Interviewer: What is the target, and where is the site?

Designer: It is an ABM domain-containing protein, and the site spans a helical stretch and neighbouring strands.

Interviewer: The target reads: MILIVVKFPIKPEYADEWPELSREFTEATRAEPGNKWFDWSRSIEDPNTYVLVEAFDDDAAEAHVTAPHFKQAQQELPKYLQRTPDVINTTVDGDSWSELGEFRVD

The starting antibody Fv reads: VH: EVQLQQSGPELVKPGASVKISCKASGYDSFFFVMHWVKQSHGKSLEWVGYTFTLGGLTGYNQKFKSKATLTLDNSSRTAYMELRSLTSEDSAVYYCVRQSLRPDDDGLFYWGQGTTLTVSS VL: DIKMTQSPSSMYASLGERVTITCKASQGDPEDSSWFQQKPGKSPKTLIYRLDNLKDGVPSRFSGSGSGQDYSLTISSLEYEDMGIYYCLQLDGLRVTFGAGTKLELK

Co-folded model of the target and the binder:
């Protein structure tokens, strides 16, 4: 699977609204057949930064970056950002999360 | 502005392999699509395939699938095309071509200067 | 895959003349079409991208248009520097198909 991690630095005046501002993009991406997950988290270290963790099937990247909702997000979302997001990606063997047994909870 | 610098001319023997490089600079987008294009003397343009930063994906024109191997080193922003089992029919100018996915110039193609490959005995 | 028909294959035109070159794609979104100019011994140069967007620095006498699977490049008033070979391109996702080219020569 393809794993992508993106740091979105949101302007302070929009940081609390970001879940709603990104809702259409999030819902449309999760509806893509090749999307495995698309998860937002707010950074503890910088509350104006949201971290996006995405995963796609190995052959799903083209459909994602050419999708109308991706292009719409490219046009609409940058005005809420302090700067261009940071991104890394990798391919990962397997297709699901594993349990971290060192932190087992009963 | 995107700038593409290809490796220099190659003169090689039949049966050998060659690896042509294309380094991109002046580009700040993560989504990096590099196409390769063949132009034989006096002929039209032929698409060879692409490399893509997301997942290291490649796509090939079926005509070139057994001839070319396309790779991408994202850390150096350099794309590579390896051509194998060379014959005189592989003699051409090869271009790398960067396709923009940025909102302000989506679909705009930026061309490298070309690499001349000559295969002679 | 897309089949591209570019016409004419060659043409002669006079300075100041309006020139139109056409492409027909068998499939694909016409919004994913482009036009290039190539002069002898030079790399192709993008003129038009995404059907009708003029690349910065390209003279305004160049324009793109089209509908359905048919699209064209127009030079409103031909200049001496416009001689060369013109190619259309169609994207299908990230896959590329080129037209065969049109050689434009001064009459």
């Amino acid at each position: 699977m393809i794993l992508i991690v993106v740091k979105f630095p949101i302007k302070p005046e929009y940081a609390d609204e970001w879940p709603e501002l990104s809702r259409e993009f999030t819902e449309a991406t999760r509806a893509e057949p090749g999307n495995k997950w698309f998860d937002w988290s707010r950074s503890i270290e910088d509350p104006n930064t949201y971290v996006l963790v995405e995963a796609f099937d190995d052959d799903a990247a083209e459909a994602h970056v050419t999708a109308p909702h991706f292009k719409q997000a490219q046009q609409e979302l940058p005005k809420y950002l302090q700067r261009t997001p940071d991104v890394i990606n990798t391919t990962v063997d397997g297709d699901s999360w594993s349990e971290l047994g060192e932190f087992r909870v009963d | 502005e995107v700038q593409l610098q290809q490796s220099g001319p190659e003169l090689v023997k039949p049966g050998a392999s060659v690896k042509i490089s294309c380094k991109a600079s002046g580009y700040d987008s993560f989504f990096f699509v590099m196409h390769w294009v063949k132009q034989s003397h006096g002929k039209s343009l032929e698409w060879v395939g692409y490399t893509f930063t997301l997942g290291g994906l490649t796509g090939y024109n079926q005509k070139f699938k057994s001839k070319a191997t396309l790779t991408l080193d994202n850390s150096s922003r350099t794309a590579y095309m390896e051509l194998r089992s060379l014959t005189s029919e592989d003699s051409a100018v090869y271009y790398c071509v960067r396709q923009s996915l940025r909102p302000d110039d989506d679909g705009l193609f930026y061309w490298g200067q070309g690499t001349t490959l000559t295969v002679s005995s | 895959d897309i089949k591209m028909t570019q016409s004419p294959s060659s043409m002669y035109a006079s300075l100041g003349e309006r020139v139109t070159i056409t492409c027909k794609a068998s499939q694909g979104d016409p919004e994913d079409s482009s036009w290039f100019q190539q002069k002898p011994g030079k790399s192709p140069k993008t003129l038009i991208y995404r059907l009708d967007n003029l690349k910065d620095g390209v003279p305004s006498r160049f324009s793109g248009s089209g509908s359905g699977q048919d699209y064209s490049l127009t030079i409103s008033s031909l200049e001496y520097e416009d001689m060369g070979i013109y190619y259309c391109l169609q994207l299908d996702g990230l896959r590329v198909t080129f037209g065969a080219g049109t050689k434009l020569e001064l009459k």

How should I take what follows?

Designer: Both the structures and the changes in binding come from a computational model, not from measurement. Antibody residues are marked heavy or light, and numbering is sequential along each chain. Every step is compared with the parent sequence, the best design so far.

Interviewer: What do heavy p.Tyr50Glu and p.Leu101Thr do?

Designer: They are predicted to be harmful. Neither the start nor this variant docks convincingly, so contacts cannot explain why.

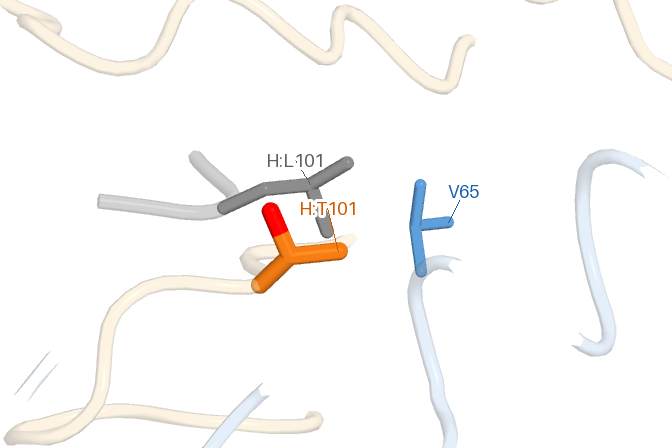
Heavy p.Leu101Thr is shown with target Val65, with the old side chain gray, the new orange and the target blue. Dashes in these pictures mark polar contacts in a single prediction; the text counts only contacts that most of the models share.

Interviewer: And heavy p.Tyr50Arg and p.Leu54Asn with light p.Gly93Lys?

Designer: Also harmful in the prediction. The placement remains uncertain, and the starting sequence stays.

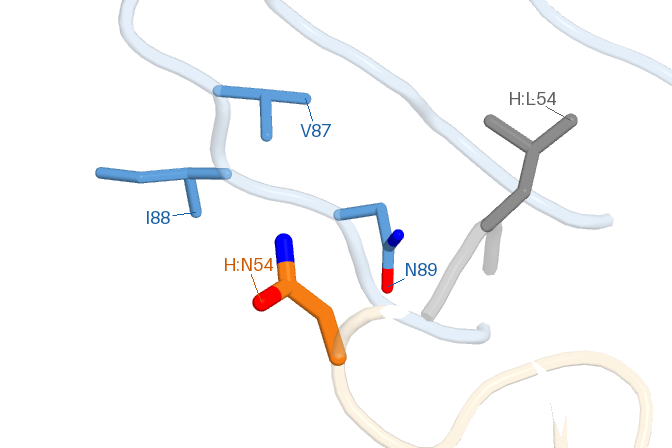
Heavy p.Leu54Asn appears with target Val87, Ile88 and Asn89, the old binder overlaid on the new pose.

Interviewer: What about heavy p.Phe32Tyr and p.Leu57Ser?

Designer: This pair is predicted to be helpful, and both enter the parent sequence. A credible pose emerges, with heavy Ser57 in CDR-H2 grazing target Ile2, Asp58 and Ala61, while heavy Tyr32 makes no lasting contact. A small polar residue may suit the acidic neighbour better than leucine, but either mutation could be responsible.

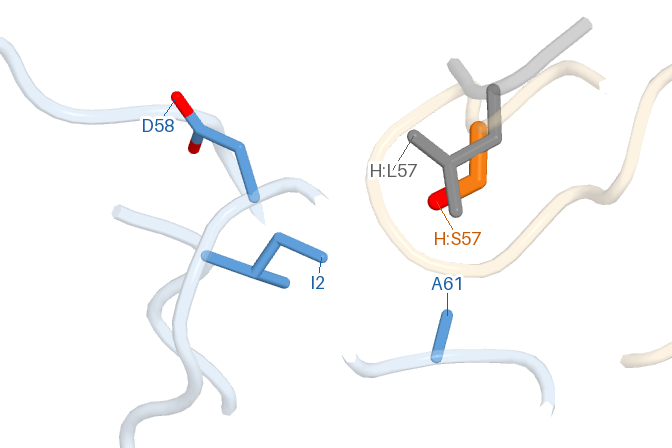
Heavy p.Leu57Ser appears with target Ile2, Asp58 and Ala61.

Interviewer: How do heavy p.Tyr50Arg and p.Leu101Gln fare with light p.Leu94Asn?

Designer: They are predicted to be harmful. In the parent sequence, heavy Tyr50 hydrogen-bonds to target Glu62, heavy Leu101 has a backbone hydrogen bond with target Gln74, and light Leu94 rests against target Glu62 and Thr66. The variant cannot be placed reliably, perhaps because its more polar side chains unsettle this arrangement.

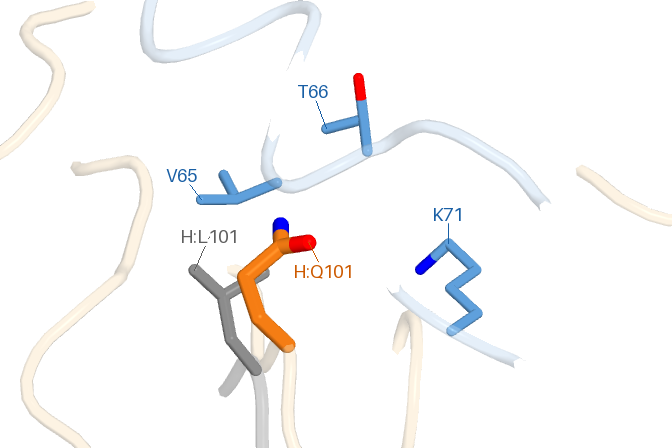
Heavy p.Leu101Gln appears with target Val65, Thr66 and Lys71.

Interviewer: And heavy p.Phe31Met with p.Phe52Tyr?

Designer: Very harmful, the model predicts, and the pose becomes uncertain. Beforehand, heavy Phe31 only brushes target Val87, while heavy Phe52 covers target Ala61 and Val65. That nonpolar patch may accommodate a hydroxyl poorly.

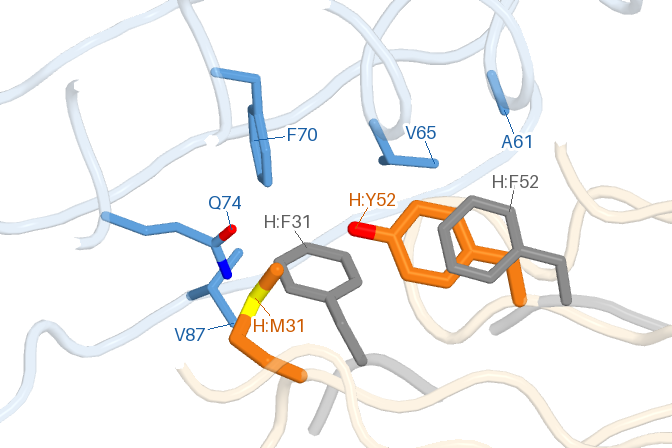
Heavy p.Phe52Tyr and p.Phe31Met appear with target Ala61, Val65, Phe70, Gln74 and Val87.

Interviewer: What of heavy p.Phe52Gly with light p.Leu94Val?

Designer: They are predicted to be strongly harmful, leaving no dependable pose. Glycine removes the side chain covering that patch, and valine shortens the one reaching target Glu62 and Thr66, so lost packing is a plausible cause.

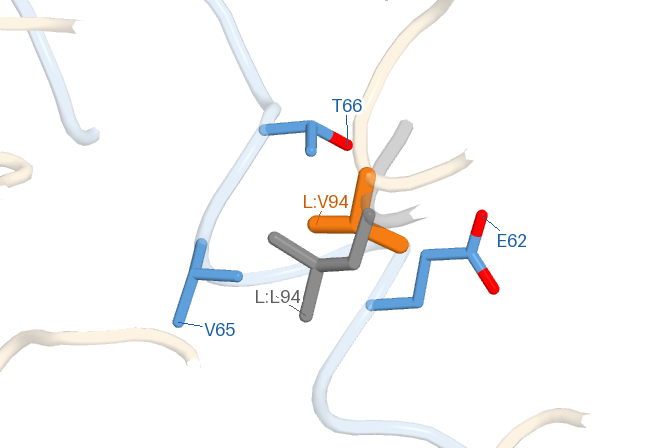
Light p.Leu94Val appears with target Glu62, Val65 and Thr66.

Interviewer: And heavy p.Pro103Ala with light p.Leu51Ala?

Designer: Predicted to be harmless, but without gain, so neither is kept. Heavy Pro103 in CDR-H3 skims target Gln74 and Gln75, whereas alanine settles against both and adds a backbone hydrogen bond to the former. Light position 51 stays out of steady contact. The contacts do not explain the tie.

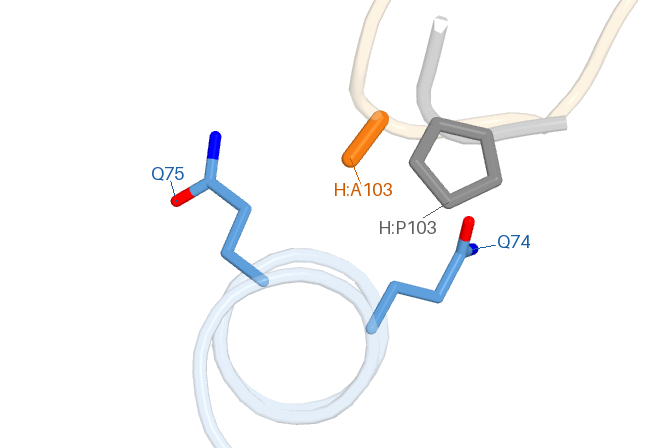
Heavy p.Pro103Ala appears with target Gln74 and Gln75.

Interviewer: What happens with heavy p.Phe52Ile and p.Leu101Thr?

Designer: This step is predicted to be harmless too, and the parent sequence stands. Heavy Ile52 still covers target Ala61 and Val65 and adds Glu62, so a ring seems unnecessary. Heavy Thr101 loses the backbone bond to target Gln74, which new packing by heavy Phe31 and Leu54 may offset.

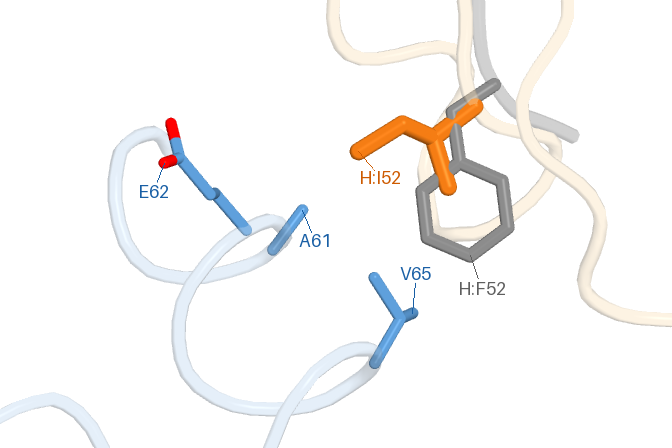
Heavy p.Phe52Ile appears with target Ala61, Glu62 and Val65.

Interviewer: And heavy p.Phe30Trp and p.Phe52Met with light p.Gly93Lys and p.Leu94Lys?

Designer: The set is predicted to be very harmful, and its placement is unclear. It replaces three hydrophobic contact residues at once, including heavy Phe30, which lies against target Val87 and Asn89. No single mutation can be blamed.

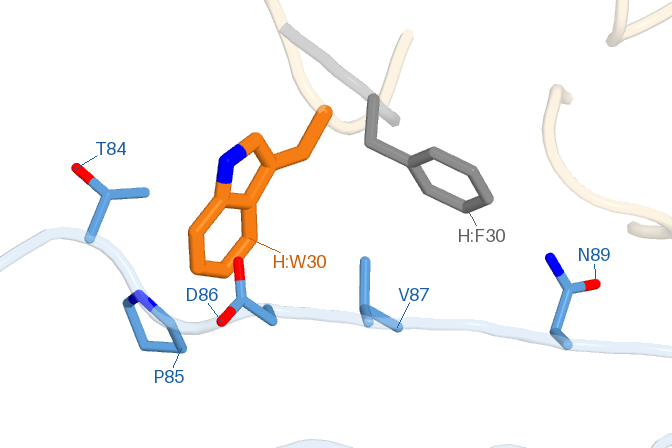
Heavy p.Phe30Trp, overlaid on the earlier pose, appears with target Thr84, Pro85, Asp86, Val87 and Asn89.

Interviewer: What about heavy p.Phe52Leu and p.Pro103Ala with light p.Gly93Lys?

Designer: Together they are predicted to be very helpful, and all are carried forward. Heavy Leu52 keeps the contact with target Ala61 and Val65, and heavy Ala103 again gains the backbone bond to target Gln74. Light Lys93 leans on target Glu62, which glycine hardly reached, and their opposite charges may help. Heavy Leu54, Leu101 and Asp106 gain packing, though heavy Tyr50 loses its hydrogen bond. The alanine and lysine both occur in discarded variants, so context seems to matter.

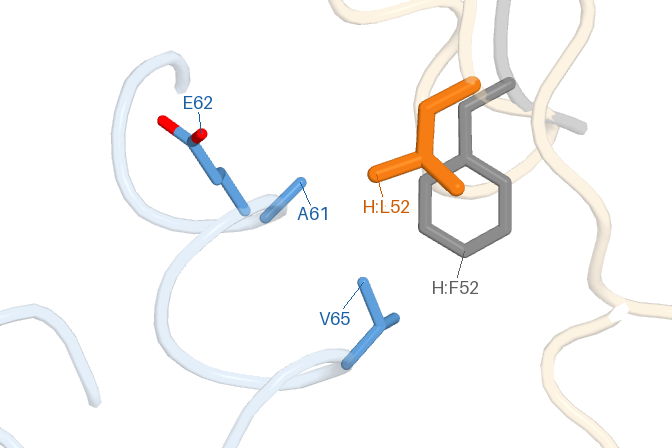
Heavy p.Phe52Leu appears with target Ala61, Glu62 and Val65.

Interviewer: And heavy p.Phe30Leu, p.Phe31Thr, p.Leu52Phe and p.Thr53His?

Designer: Strongly harmful, by prediction, with no trustworthy pose. The step removes CDR-H1 rings that meet target Phe70, Val87 and Asn89 while enlarging two CDR-H2 residues. Either could spoil the fit.

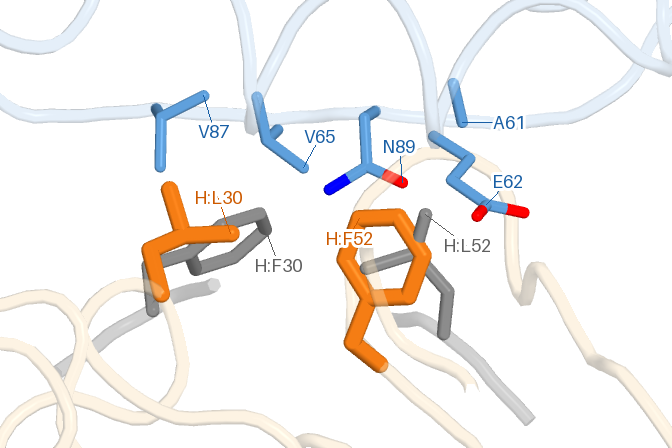
Heavy p.Leu52Phe and p.Phe30Leu appear with target Ala61, Glu62, Val65, Val87 and Asn89.

Interviewer: How about heavy p.Leu52Phe, p.Thr53Leu and p.Gly55Tyr?

Designer: These are also predicted to be very harmful, and docking is again uncertain. In the parent sequence, heavy Thr53 grazes target Asn89 and heavy Gly55 makes a backbone hydrogen bond to it. Three larger side chains may crowd or reshape the loop.

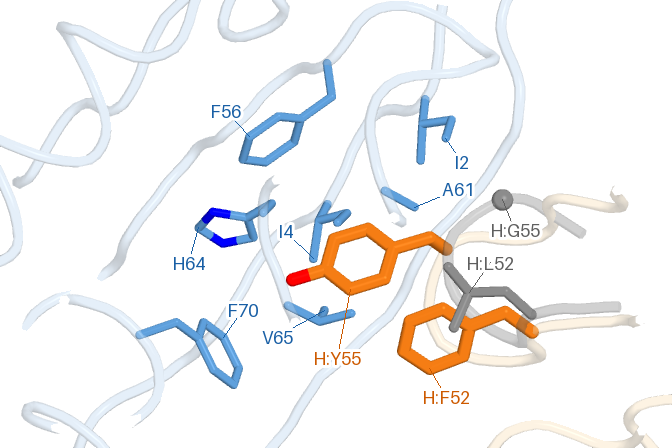
Heavy p.Gly55Tyr and p.Leu52Phe appear with target residues including Ile2, Ile4, Ala61 and Val65.

Interviewer: And heavy p.Phe30Asn, p.Leu52Phe and p.Thr53Ser with light p.Leu94Phe?

Designer: The model predicts them to be very harmful. Heavy Asn30 keeps target Val87 but loses Asn89, while heavy Ser53 grazes the latter as threonine did. Both new rings meet the helix, yet backbone bonds vanish between light position 94 and target Glu62, and between heavy Ala103 and target Gln74. The added bulk may shift the loops.

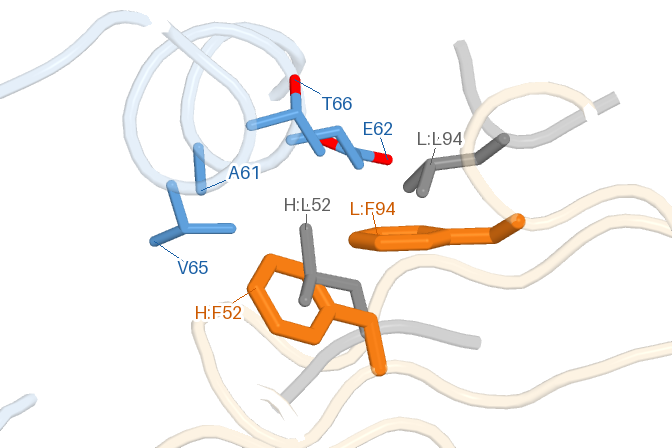
Light p.Leu94Phe and heavy p.Leu52Phe appear with target Ala61, Glu62, Val65 and Thr66.

Interviewer: What do heavy p.Phe30Ala, p.Met34Ile, p.Thr53Ser and p.Gly107Leu do?

Designer: They are predicted to be helpful and join the parent sequence. Heavy Ala30 now merely brushes target Val87, heavy position 53 still grazes target Asn89, and heavy positions 34 and 107 make no steady contact before or after. The benefit may be indirect: heavy Tyr50 regains its bond to target Glu62, heavy Leu54 reaches target Asn89 and light Lys93 meets target Thr66, although the heavy Gly55 backbone bond and some packing disappear.

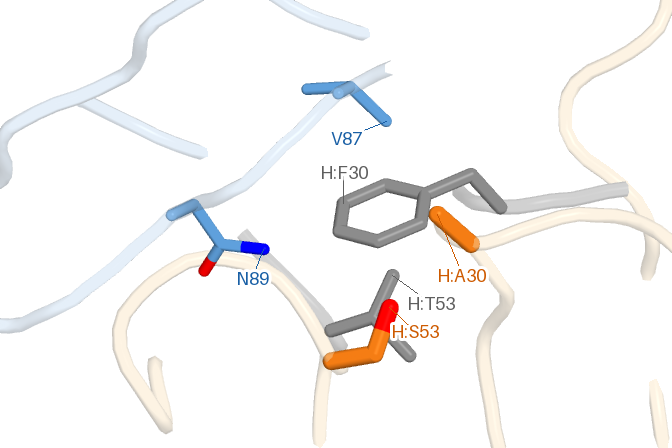
Heavy p.Phe30Ala and p.Thr53Ser appear with target Val87 and Asn89.

Interviewer: And heavy p.Leu101Tyr with light p.Lys93Thr?

Designer: They are predicted to be strongly harmful. Heavy Tyr101 keeps leucine's contacts, adding target Phe70 and a hydrogen bond to the target Val65 backbone. Light Thr93 stays on target Thr66 and bonds to Glu62. Heavy Ala103 loses its hold on target Lys71 and Gln74, but contacts alone hardly explain so large a drop.

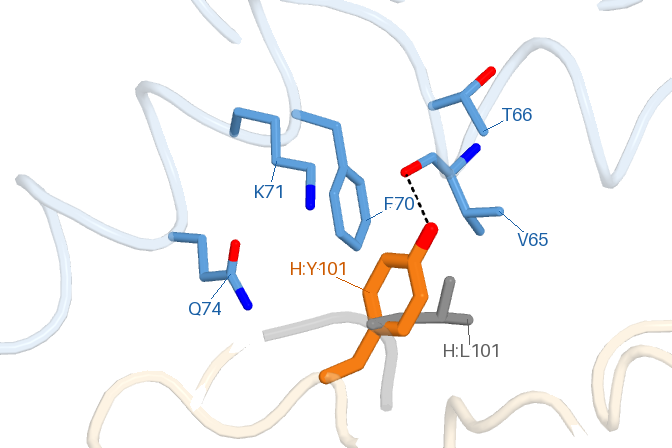
Heavy p.Leu101Tyr appears with target Val65, Thr66, Phe70, Lys71 and Gln74.

Interviewer: Which design comes out best?

Designer: The one carrying heavy p.Phe30Ala, p.Phe32Tyr, p.Met34Ile, p.Phe52Leu, p.Thr53Ser, p.Leu57Ser, p.Pro103Ala and p.Gly107Leu, plus light p.Gly93Lys. Its interface is confidently modelled, and its predicted binding is far better than at the start.

Its sequence is: VH: EVQLQQSGPELVKPGASVKISCKASGYDSAFYVIHWVKQSHGKSLEWVGYTLSLGGSTGYNQKFKSKATLTLDNSSRTAYMELRSLTSEDSAVYYCVRQSLRADDDLLFYWGQGTTLTVSS VL: DIKMTQSPSSMYASLGERVTITCKASQGDPEDSSWFQQKPGKSPKTLIYRLDNLKDGVPSRFSGSGSGQDYSLTISSLEYEDMGIYYCLQLDKLRVTFGAGTKLELK

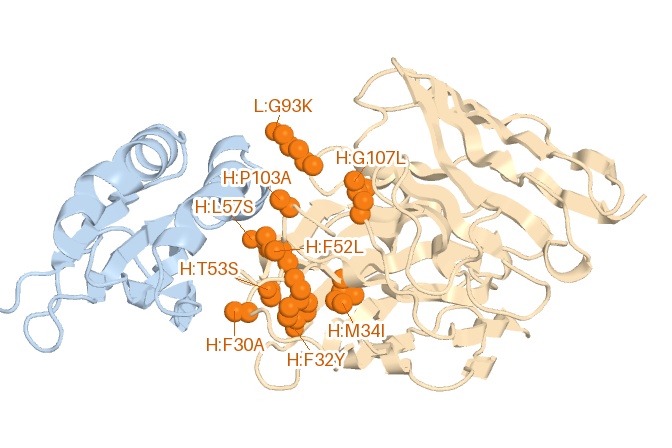
The final complex shows the target in pale blue, the binder in pale orange and the changed side chains as orange spheres.

Interviewer: So what does this target want from a binder?

Designer: The predictions favor a centre of medium-sized hydrophobic side chains: heavy Leu52 on target Ala61 and Val65, heavy Leu54 on target Ile2, Ile4, Ala61 and Asn89, and heavy Leu101 on target Val65. Around it, heavy Phe31 meets target Asn89, and light Lys93 and Leu94 meet target Thr66. The polar anchors are a hydrogen bond from heavy Tyr50 to target Glu62, a salt bridge from heavy Asp106 to target Lys71, and backbone bonds from heavy Leu101 and the small Ala103 to target Gln74.

They disfavor combinations that put a charge at heavy position 50, strip or enlarge heavy position 52, add bulk at heavy positions 53 and 55, or replace light Leu94. Since every mutation comes with others, these preferences remain inferences.